# Side-chain swaps in a minibinder against small ribosomal subunit protein uS15c

Target, small ribosomal subunit protein uS15c: MVKNSFISVIPQEEKNKGSVEFQVFSFTNKIRKLTSHLELHRKDYSSQIGLRRILGKRQRLLAYLSKKNRVRYKELIDQLGIREPKTR

Starting binder: NILASIIRSILNTLENAFENFHDEVMEEEDEVNDAAAEEVEGDEEALAEADEESDEIYELLQSVLSIYQSIHDILQSLLKKVEELEQ

All structures and binding outcomes described here are computed, not measured.

## 1. p.Met26Trp and p.Asp51Glu

Predicted affinity falls relative to the starting binder. In the binder's first helix, Trp26 still lies against target Arg52 but lacks the backbone hydrogen bond of Met26. In the second helix, the longer Glu51 keeps the salt bridge to target Arg60 and also reaches Lys57 and Phe6. Binder Glu59 loses its salt bridge to target Arg53. Neither swap is isolated, and the starting binder remains the running best.

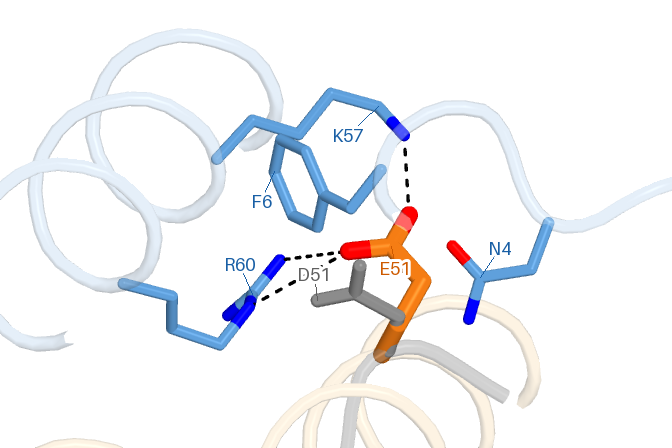
The p.Asp51Glu site with target Phe6, Lys57 and Arg60; in the close-ups, old side chains are gray, new ones orange and target residues blue. Here and below, any dashes link polar atoms that lie close in one sampled model; the text follows the consensus of the predictions, so the two can differ.

## 2. p.Tyr58Lys

This swap is predicted to be strongly deleterious. Binder Tyr58, in the second helix, rests against target Ile49, Arg52 and Arg53, whereas the mutant cannot be placed reliably on the target. Lysine probably fails both by removing a broad aromatic surface and by bringing positive charge to the arginines.

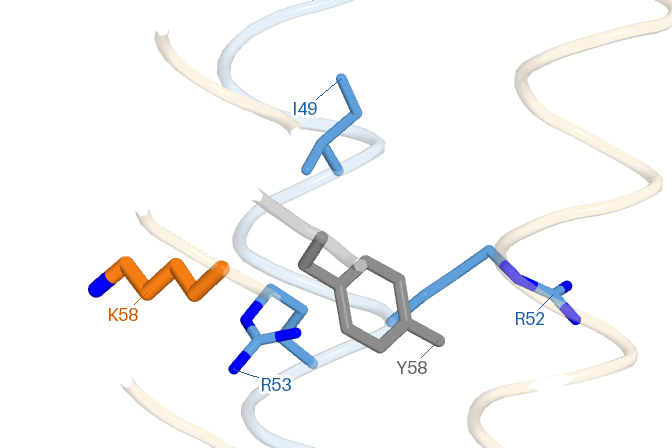
The p.Tyr58Lys site with target Ile49, Arg52 and Arg53.

## 3. p.Glu19His and p.Leu47Asn

Predicted binding is much weaker, and no dependable pose emerges. In the running best, binder Glu19 only grazes target Lys43 and Tyr45, while Leu47 nestles against target Arg60, Leu61 and Tyr64. A polar amide seems poorly suited to the leucine's site, although the histidine may contribute to the loss.

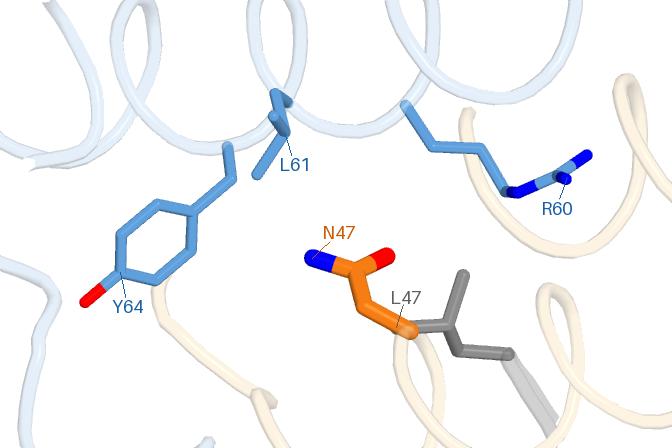
The p.Leu47Asn site with target Arg60, Leu61 and Tyr64.

## 4. p.Met26His

The swap is predicted to be neutral. Binder His26 stays against target Arg52 without the backbone hydrogen bond that methionine makes, which suggests that this bond matters little. The running best keeps Met26.

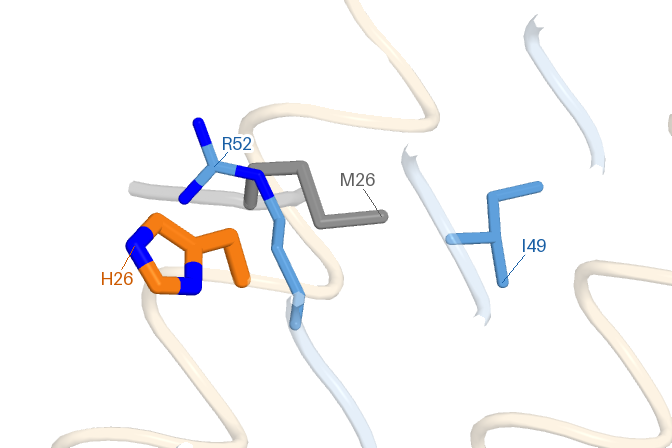
The p.Met26His site with target Ile49 and Arg52.

## 5. p.Leu65Asn

Predicted affinity rises, and this mutant becomes the running best. Binder Leu65, in the second helix, sits against target Tyr45, Ser46 and Ile49, which Asn65 only brushes. Meanwhile, binder His22 gains a hydrogen bond to target Gln48, and binder Gln62 settles against target Ser46. The benefit may therefore be indirect, with asparagine letting its neighbors fit more closely.

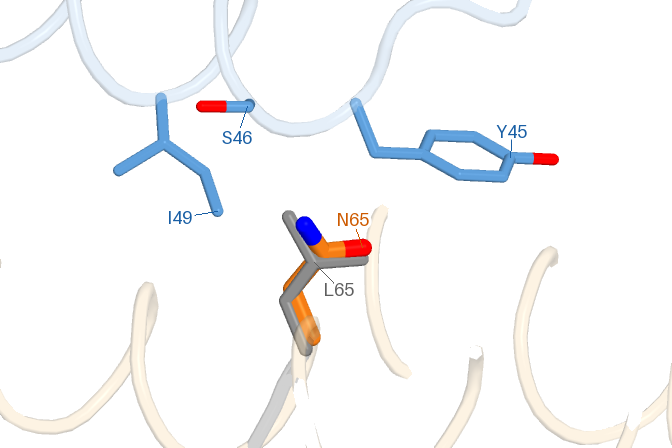
The p.Leu65Asn site with target Tyr45, Ser46 and Ile49.

## 6. p.Met26Arg and p.Glu44Asp

The predicted effect is negative. Binder Met26 lies against target Ile49 and Arg52; its replacement puts a positive charge beside Arg52, and binder Asp30 loses its salt bridge to that residue. In the second helix, the shorter Asp44 keeps the hydrogen bond to target Tyr64 but not the glutamate's packing. Repulsion and lost packing are both plausible causes.

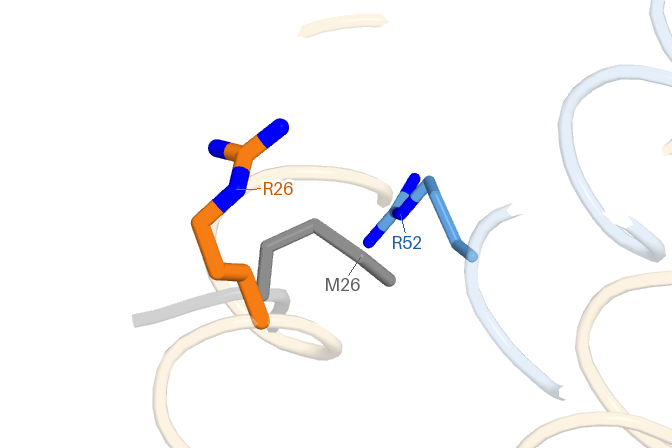
The p.Met26Arg site with target Arg52, the old binder superposed on the new pose.

## 7. p.Glu19Leu

Predicted affinity falls. In the running best, Glu19 of the first helix forms a salt bridge with target Lys43 and a hydrogen bond with Tyr45. Leucine offers only nonpolar contact with Tyr45. Binder Glu15 takes over both polar interactions, but this apparently does not compensate, and binder His22 loses its contacts with target Tyr45 and Gln48.

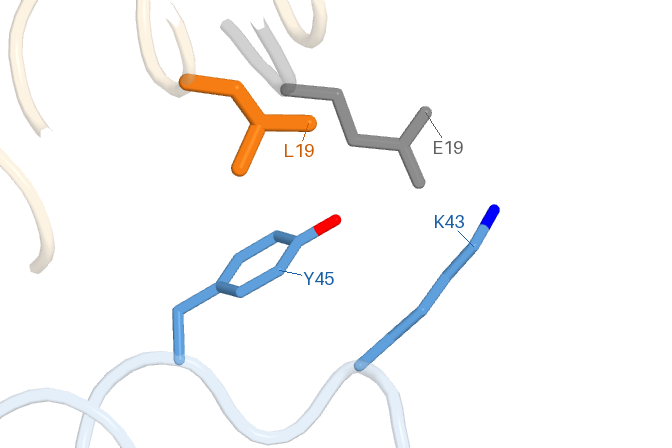
The p.Glu19Leu site with target Lys43 and Tyr45.

## 8. p.Asp34Gln and p.Glu44Leu

Together, these swaps are predicted to be deleterious. Binder Asp34, in the first helix, hydrogen-bonds to target Gln59, whereas Gln34 finds no lasting partner. Binder Leu44 still touches target Tyr64, but its side chain cannot hydrogen-bond as glutamate does. Each swap removes an acidic group facing a basic target, and either could account for the result.

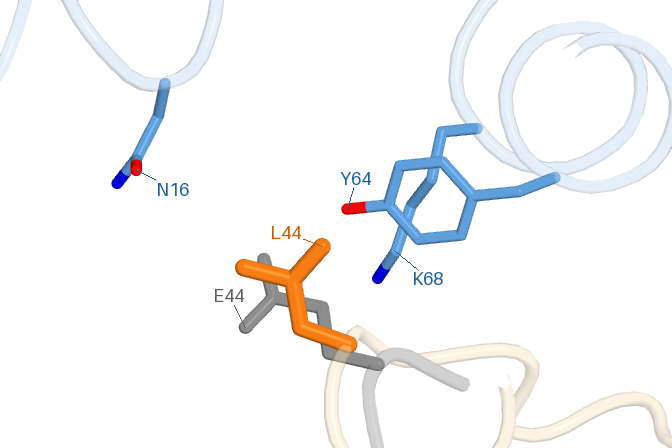
The p.Glu44Leu site with target Asn16, Tyr64 and Lys68.

## 9. p.Leu47Ser and p.Ser54Asp

Predicted affinity falls sharply. Binder Asp54 turns the serine's hydrogen bond to target Arg60 into a salt bridge. However, the small Ser47 only skims Arg60 and leaves target Leu61 and Tyr64, while binder Ala37 and Val40 lose contact with the same patch. The lost packing probably outweighs the new charge pair, though the swaps are not separated.

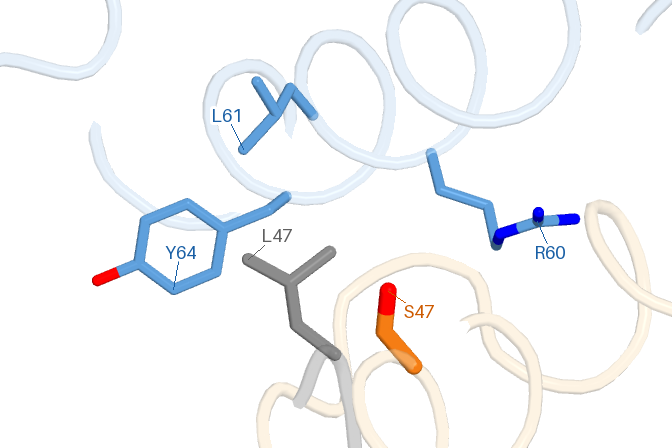
The p.Leu47Ser site with target Arg60, Leu61 and Tyr64.

## 10. p.Glu44Arg and p.Leu61Val

The predicted effect is strongly negative. Binder Arg44 remains against target Tyr64 but loses the hydrogen bond and reverses the charge near target Lys68. Binder Val61, though shorter than leucine, still meets target Ile49. The charge reversal may be costly, but contacts also shift along the first helix, and the valine cannot be ruled out.

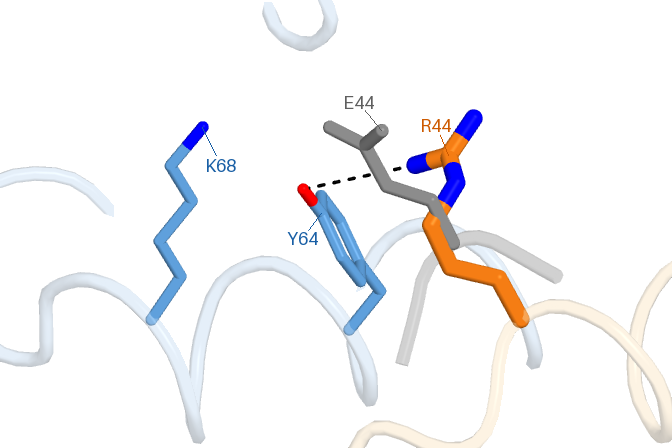
The p.Glu44Arg site with target Tyr64 and Lys68.

## 11. p.Glu38Asp and p.Asn65Ser

Predicted binding is weaker. Binder Glu38 has no persistent partner, whereas Asp38 forms a salt bridge with the target's C-terminal Arg88. Binder Ser65, like asparagine, only brushes target Tyr45, Ser46 and Ile49. The contacts that His22 and Gln62 gain in mutant 5 disappear, hinting that a small polar residue at binder position 65 is not enough in itself.

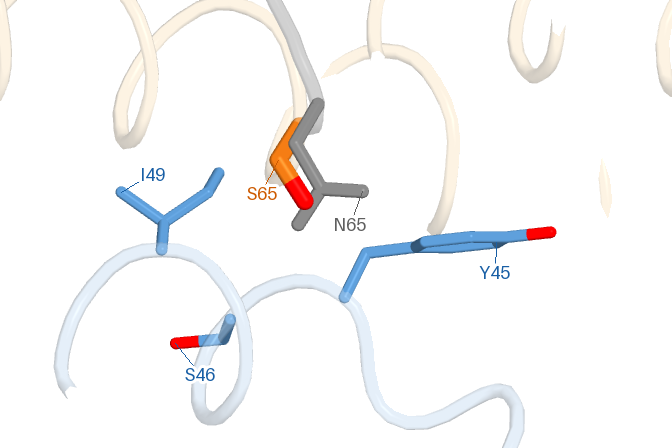
The p.Asn65Ser site with target Tyr45, Ser46 and Ile49.

## 12. p.Glu44Ile

On its own, this swap is predicted to be strongly deleterious. Binder Ile44 touches target Tyr64 without the glutamate's hydrogen bond. Farther along the interface, binder His22 loses contact with target Tyr45, Gln48 and Ile49. The acidic side chain may therefore help set the pose of the whole binder, a role that nonpolar contact does not fill.

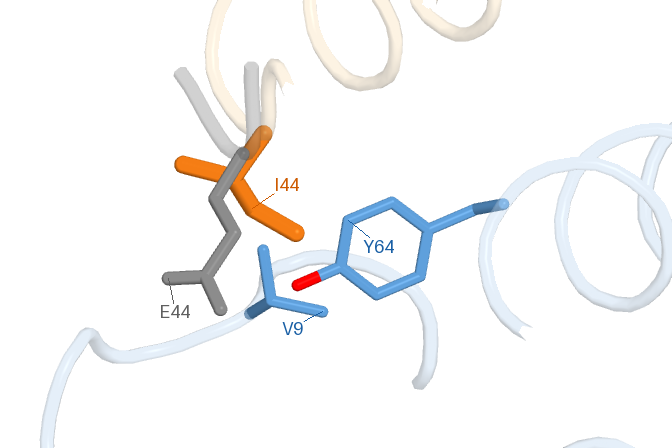
The p.Glu44Ile site with target Val9 and Tyr64, the old binder superposed on the new pose.

## 13. p.Asp55Ser

Predicted affinity falls steeply. Binder Asp55, in the second helix, lies against target Arg53 and forms salt bridges with it and Lys57. Serine manages only a hydrogen bond to Arg53. A neutral hydroxyl appears to be a poor substitute for a carboxylate between these positive charges.

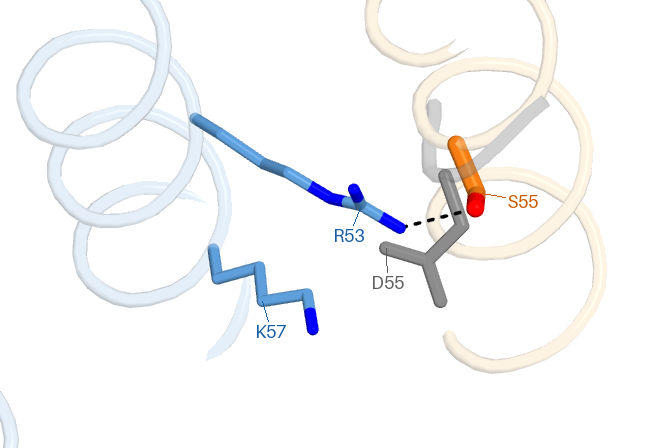
The p.Asp55Ser site with target Arg53 and Lys57.

## 14. p.Glu19Lys

The predicted effect is negative. Binder Lys19 gives up the glutamate's bonds to target Lys43 and Tyr45 and finds no stable replacement. Binder Phe18 and His22 also leave Tyr45. Since leucine is unfavorable here too, losing the carboxylate is a likelier common explanation than charge repulsion alone.

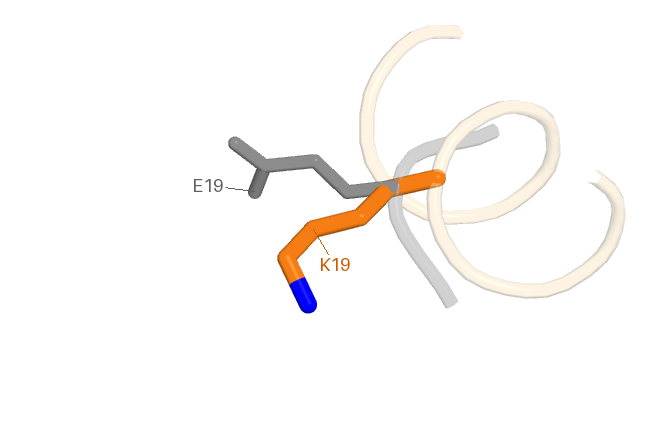
The p.Glu19Lys site, the old binder superposed on the new pose, with no target residue near enough to be drawn.

## 15. p.Glu44Arg and p.Leu47Phe

Predicted binding is far weaker. Binder Arg44 loses the hydrogen bond to target Tyr64 and hardly reaches the ring. Binder Phe47 meets target Arg60 and Ala63 in place of the leucine's Arg60, Leu61 and Tyr64. Both swaps thus loosen contact with Tyr64, and their shares of the loss are unknown.

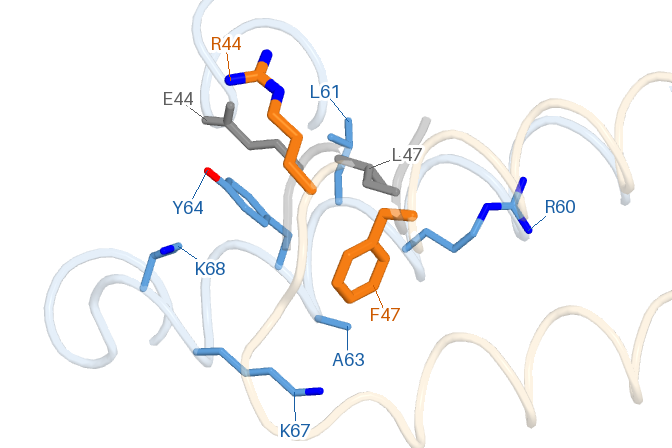
The p.Leu47Phe and p.Glu44Arg sites with target Arg60, Leu61, Ala63, Tyr64, Lys67 and Lys68.

## 16. p.Gln62Phe

A large fall in affinity is predicted. Binder Gln62, in the second helix, hydrogen-bonds to the backbone and side chain of target Ser46 and also touches Ile49. Phenylalanine retains only the Ile49 contact. The amide probably anchors this end of the helix in a way that a nonpolar ring cannot.

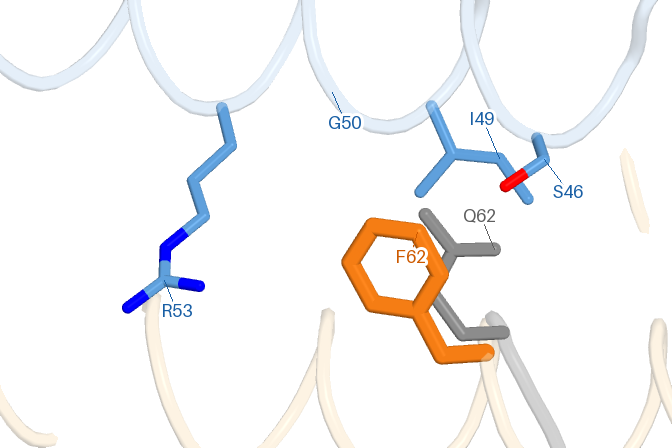
The p.Gln62Phe site with target Ser46, Ile49, Gly50 and Arg53.

## 17. p.Val40Trp and p.Tyr58Glu

The pair is predicted to be strongly deleterious and yields no trustworthy pose. In the running best, binder Val40 touches target Tyr64, and Tyr58 covers target Ile49, Arg52 and Arg53. Tryptophan may be too bulky. Glutamate should suit the arginines electrostatically, so this result and mutant 2 are consistent with a need for the ring, although the tryptophan clouds the comparison.

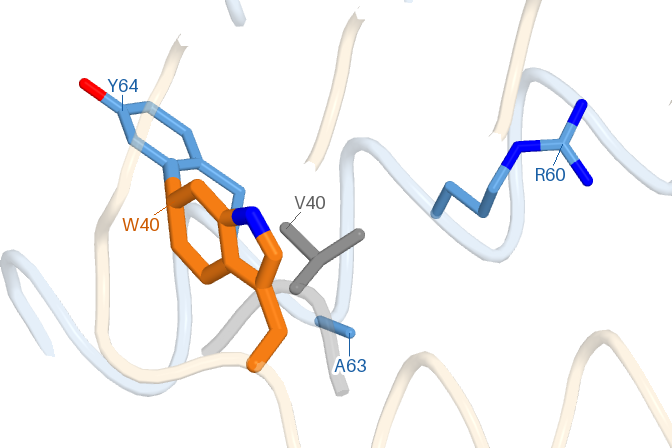
The p.Val40Trp site with target Arg60, Ala63 and Tyr64.

## 18. p.His22Leu and p.Glu41Asn

Predicted binding is stronger, and both swaps enter the running best. Binder Leu22 gives up the histidine's contact with target Gln48, including the hydrogen bond, but presents a fully nonpolar side chain to Tyr45 and Ile49. Binder Glu15 gains a salt bridge to target Lys43 and a hydrogen bond to Tyr45. In the binder's loop, Asn41 only grazes target Lys67, as glutamate does. Better hydrophobic matching is a plausible explanation, but neither swap is tested alone.

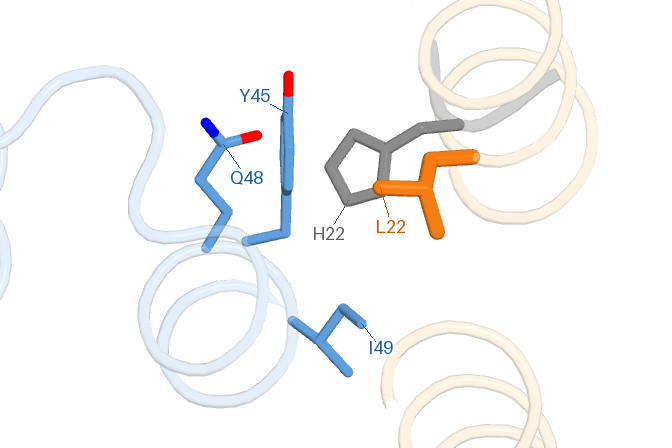
The p.His22Leu site with target Tyr45, Gln48 and Ile49.

## 19. p.Phe18Asp and p.Glu44Thr

Predicted affinity falls markedly. Binder Asp18 still touches target Tyr45, and Thr44 still touches target Tyr64, so these contacts alone do not explain the loss. However, binder Glu15 and Glu19 lose their hydrogen bonds to Tyr45, and binder Tyr68 leaves it. Replacing an aromatic ring with a charge may unsettle this cluster, though the threonine may also contribute.

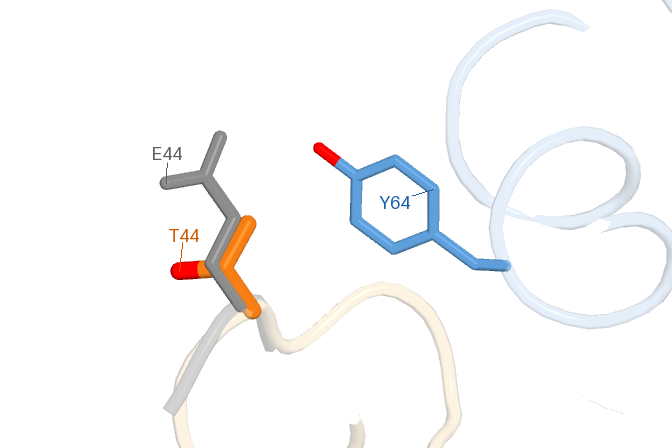
The p.Glu44Thr site with target Tyr64.

## The final design and what the target favors

Mutant 18 is the best overall, carrying p.His22Leu, p.Glu41Asn and p.Leu65Asn. Its interface is modelled with confidence, and its predicted binding is far stronger than that of the starting binder.

Final binder: NILASIIRSILNTLENAFENFLDEVMEEEDEVNDAAAEEVNGDEEALAEADEESDEIYELLQSVNSIYQSIHDILQSLLKKVEELEQ

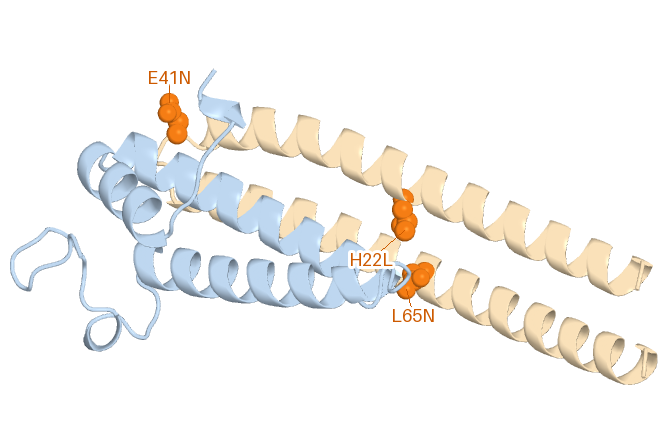
The final complex, with the target pale blue, the binder pale orange and side chains that differ from the start shown as orange spheres.

The predictions favor acidic side chains along this target's basic surface. Binder Asp55, facing target Arg53 and Lys57, and Glu19, beside target Lys43 and Tyr45, are supported by single swaps. So is Glu44 at target Tyr64, although its hydrogen bond is absent from the final model. Binder Glu15, Asp30 and Asp51 pair with target Lys43, Arg52 and Arg60, respectively, but are not tested individually.

Between these charges, the predictions favor well-fitted packing: aromatic binder Tyr58 over target Ile49, Arg52 and Arg53 and, on evidence from paired swaps, Leu47 against target Arg60, Leu61 and Tyr64, with Phe18 and Leu22 against target Tyr45. Binder Gln62 supplies the preferred hydrogen-bonding amide at target Ser46. Nearby, binder position 65 does better with asparagine than leucine, while position 26 accepts methionine or histidine.

The predictions argue against placing positive charge near the target's arginines and lysines, removing the carboxylates at binder positions 19, 44 and 55, or replacing Tyr58, Gln62 and probably Leu47 with dissimilar residues. A new salt bridge is no assurance of higher predicted affinity when established contacts are lost alongside it.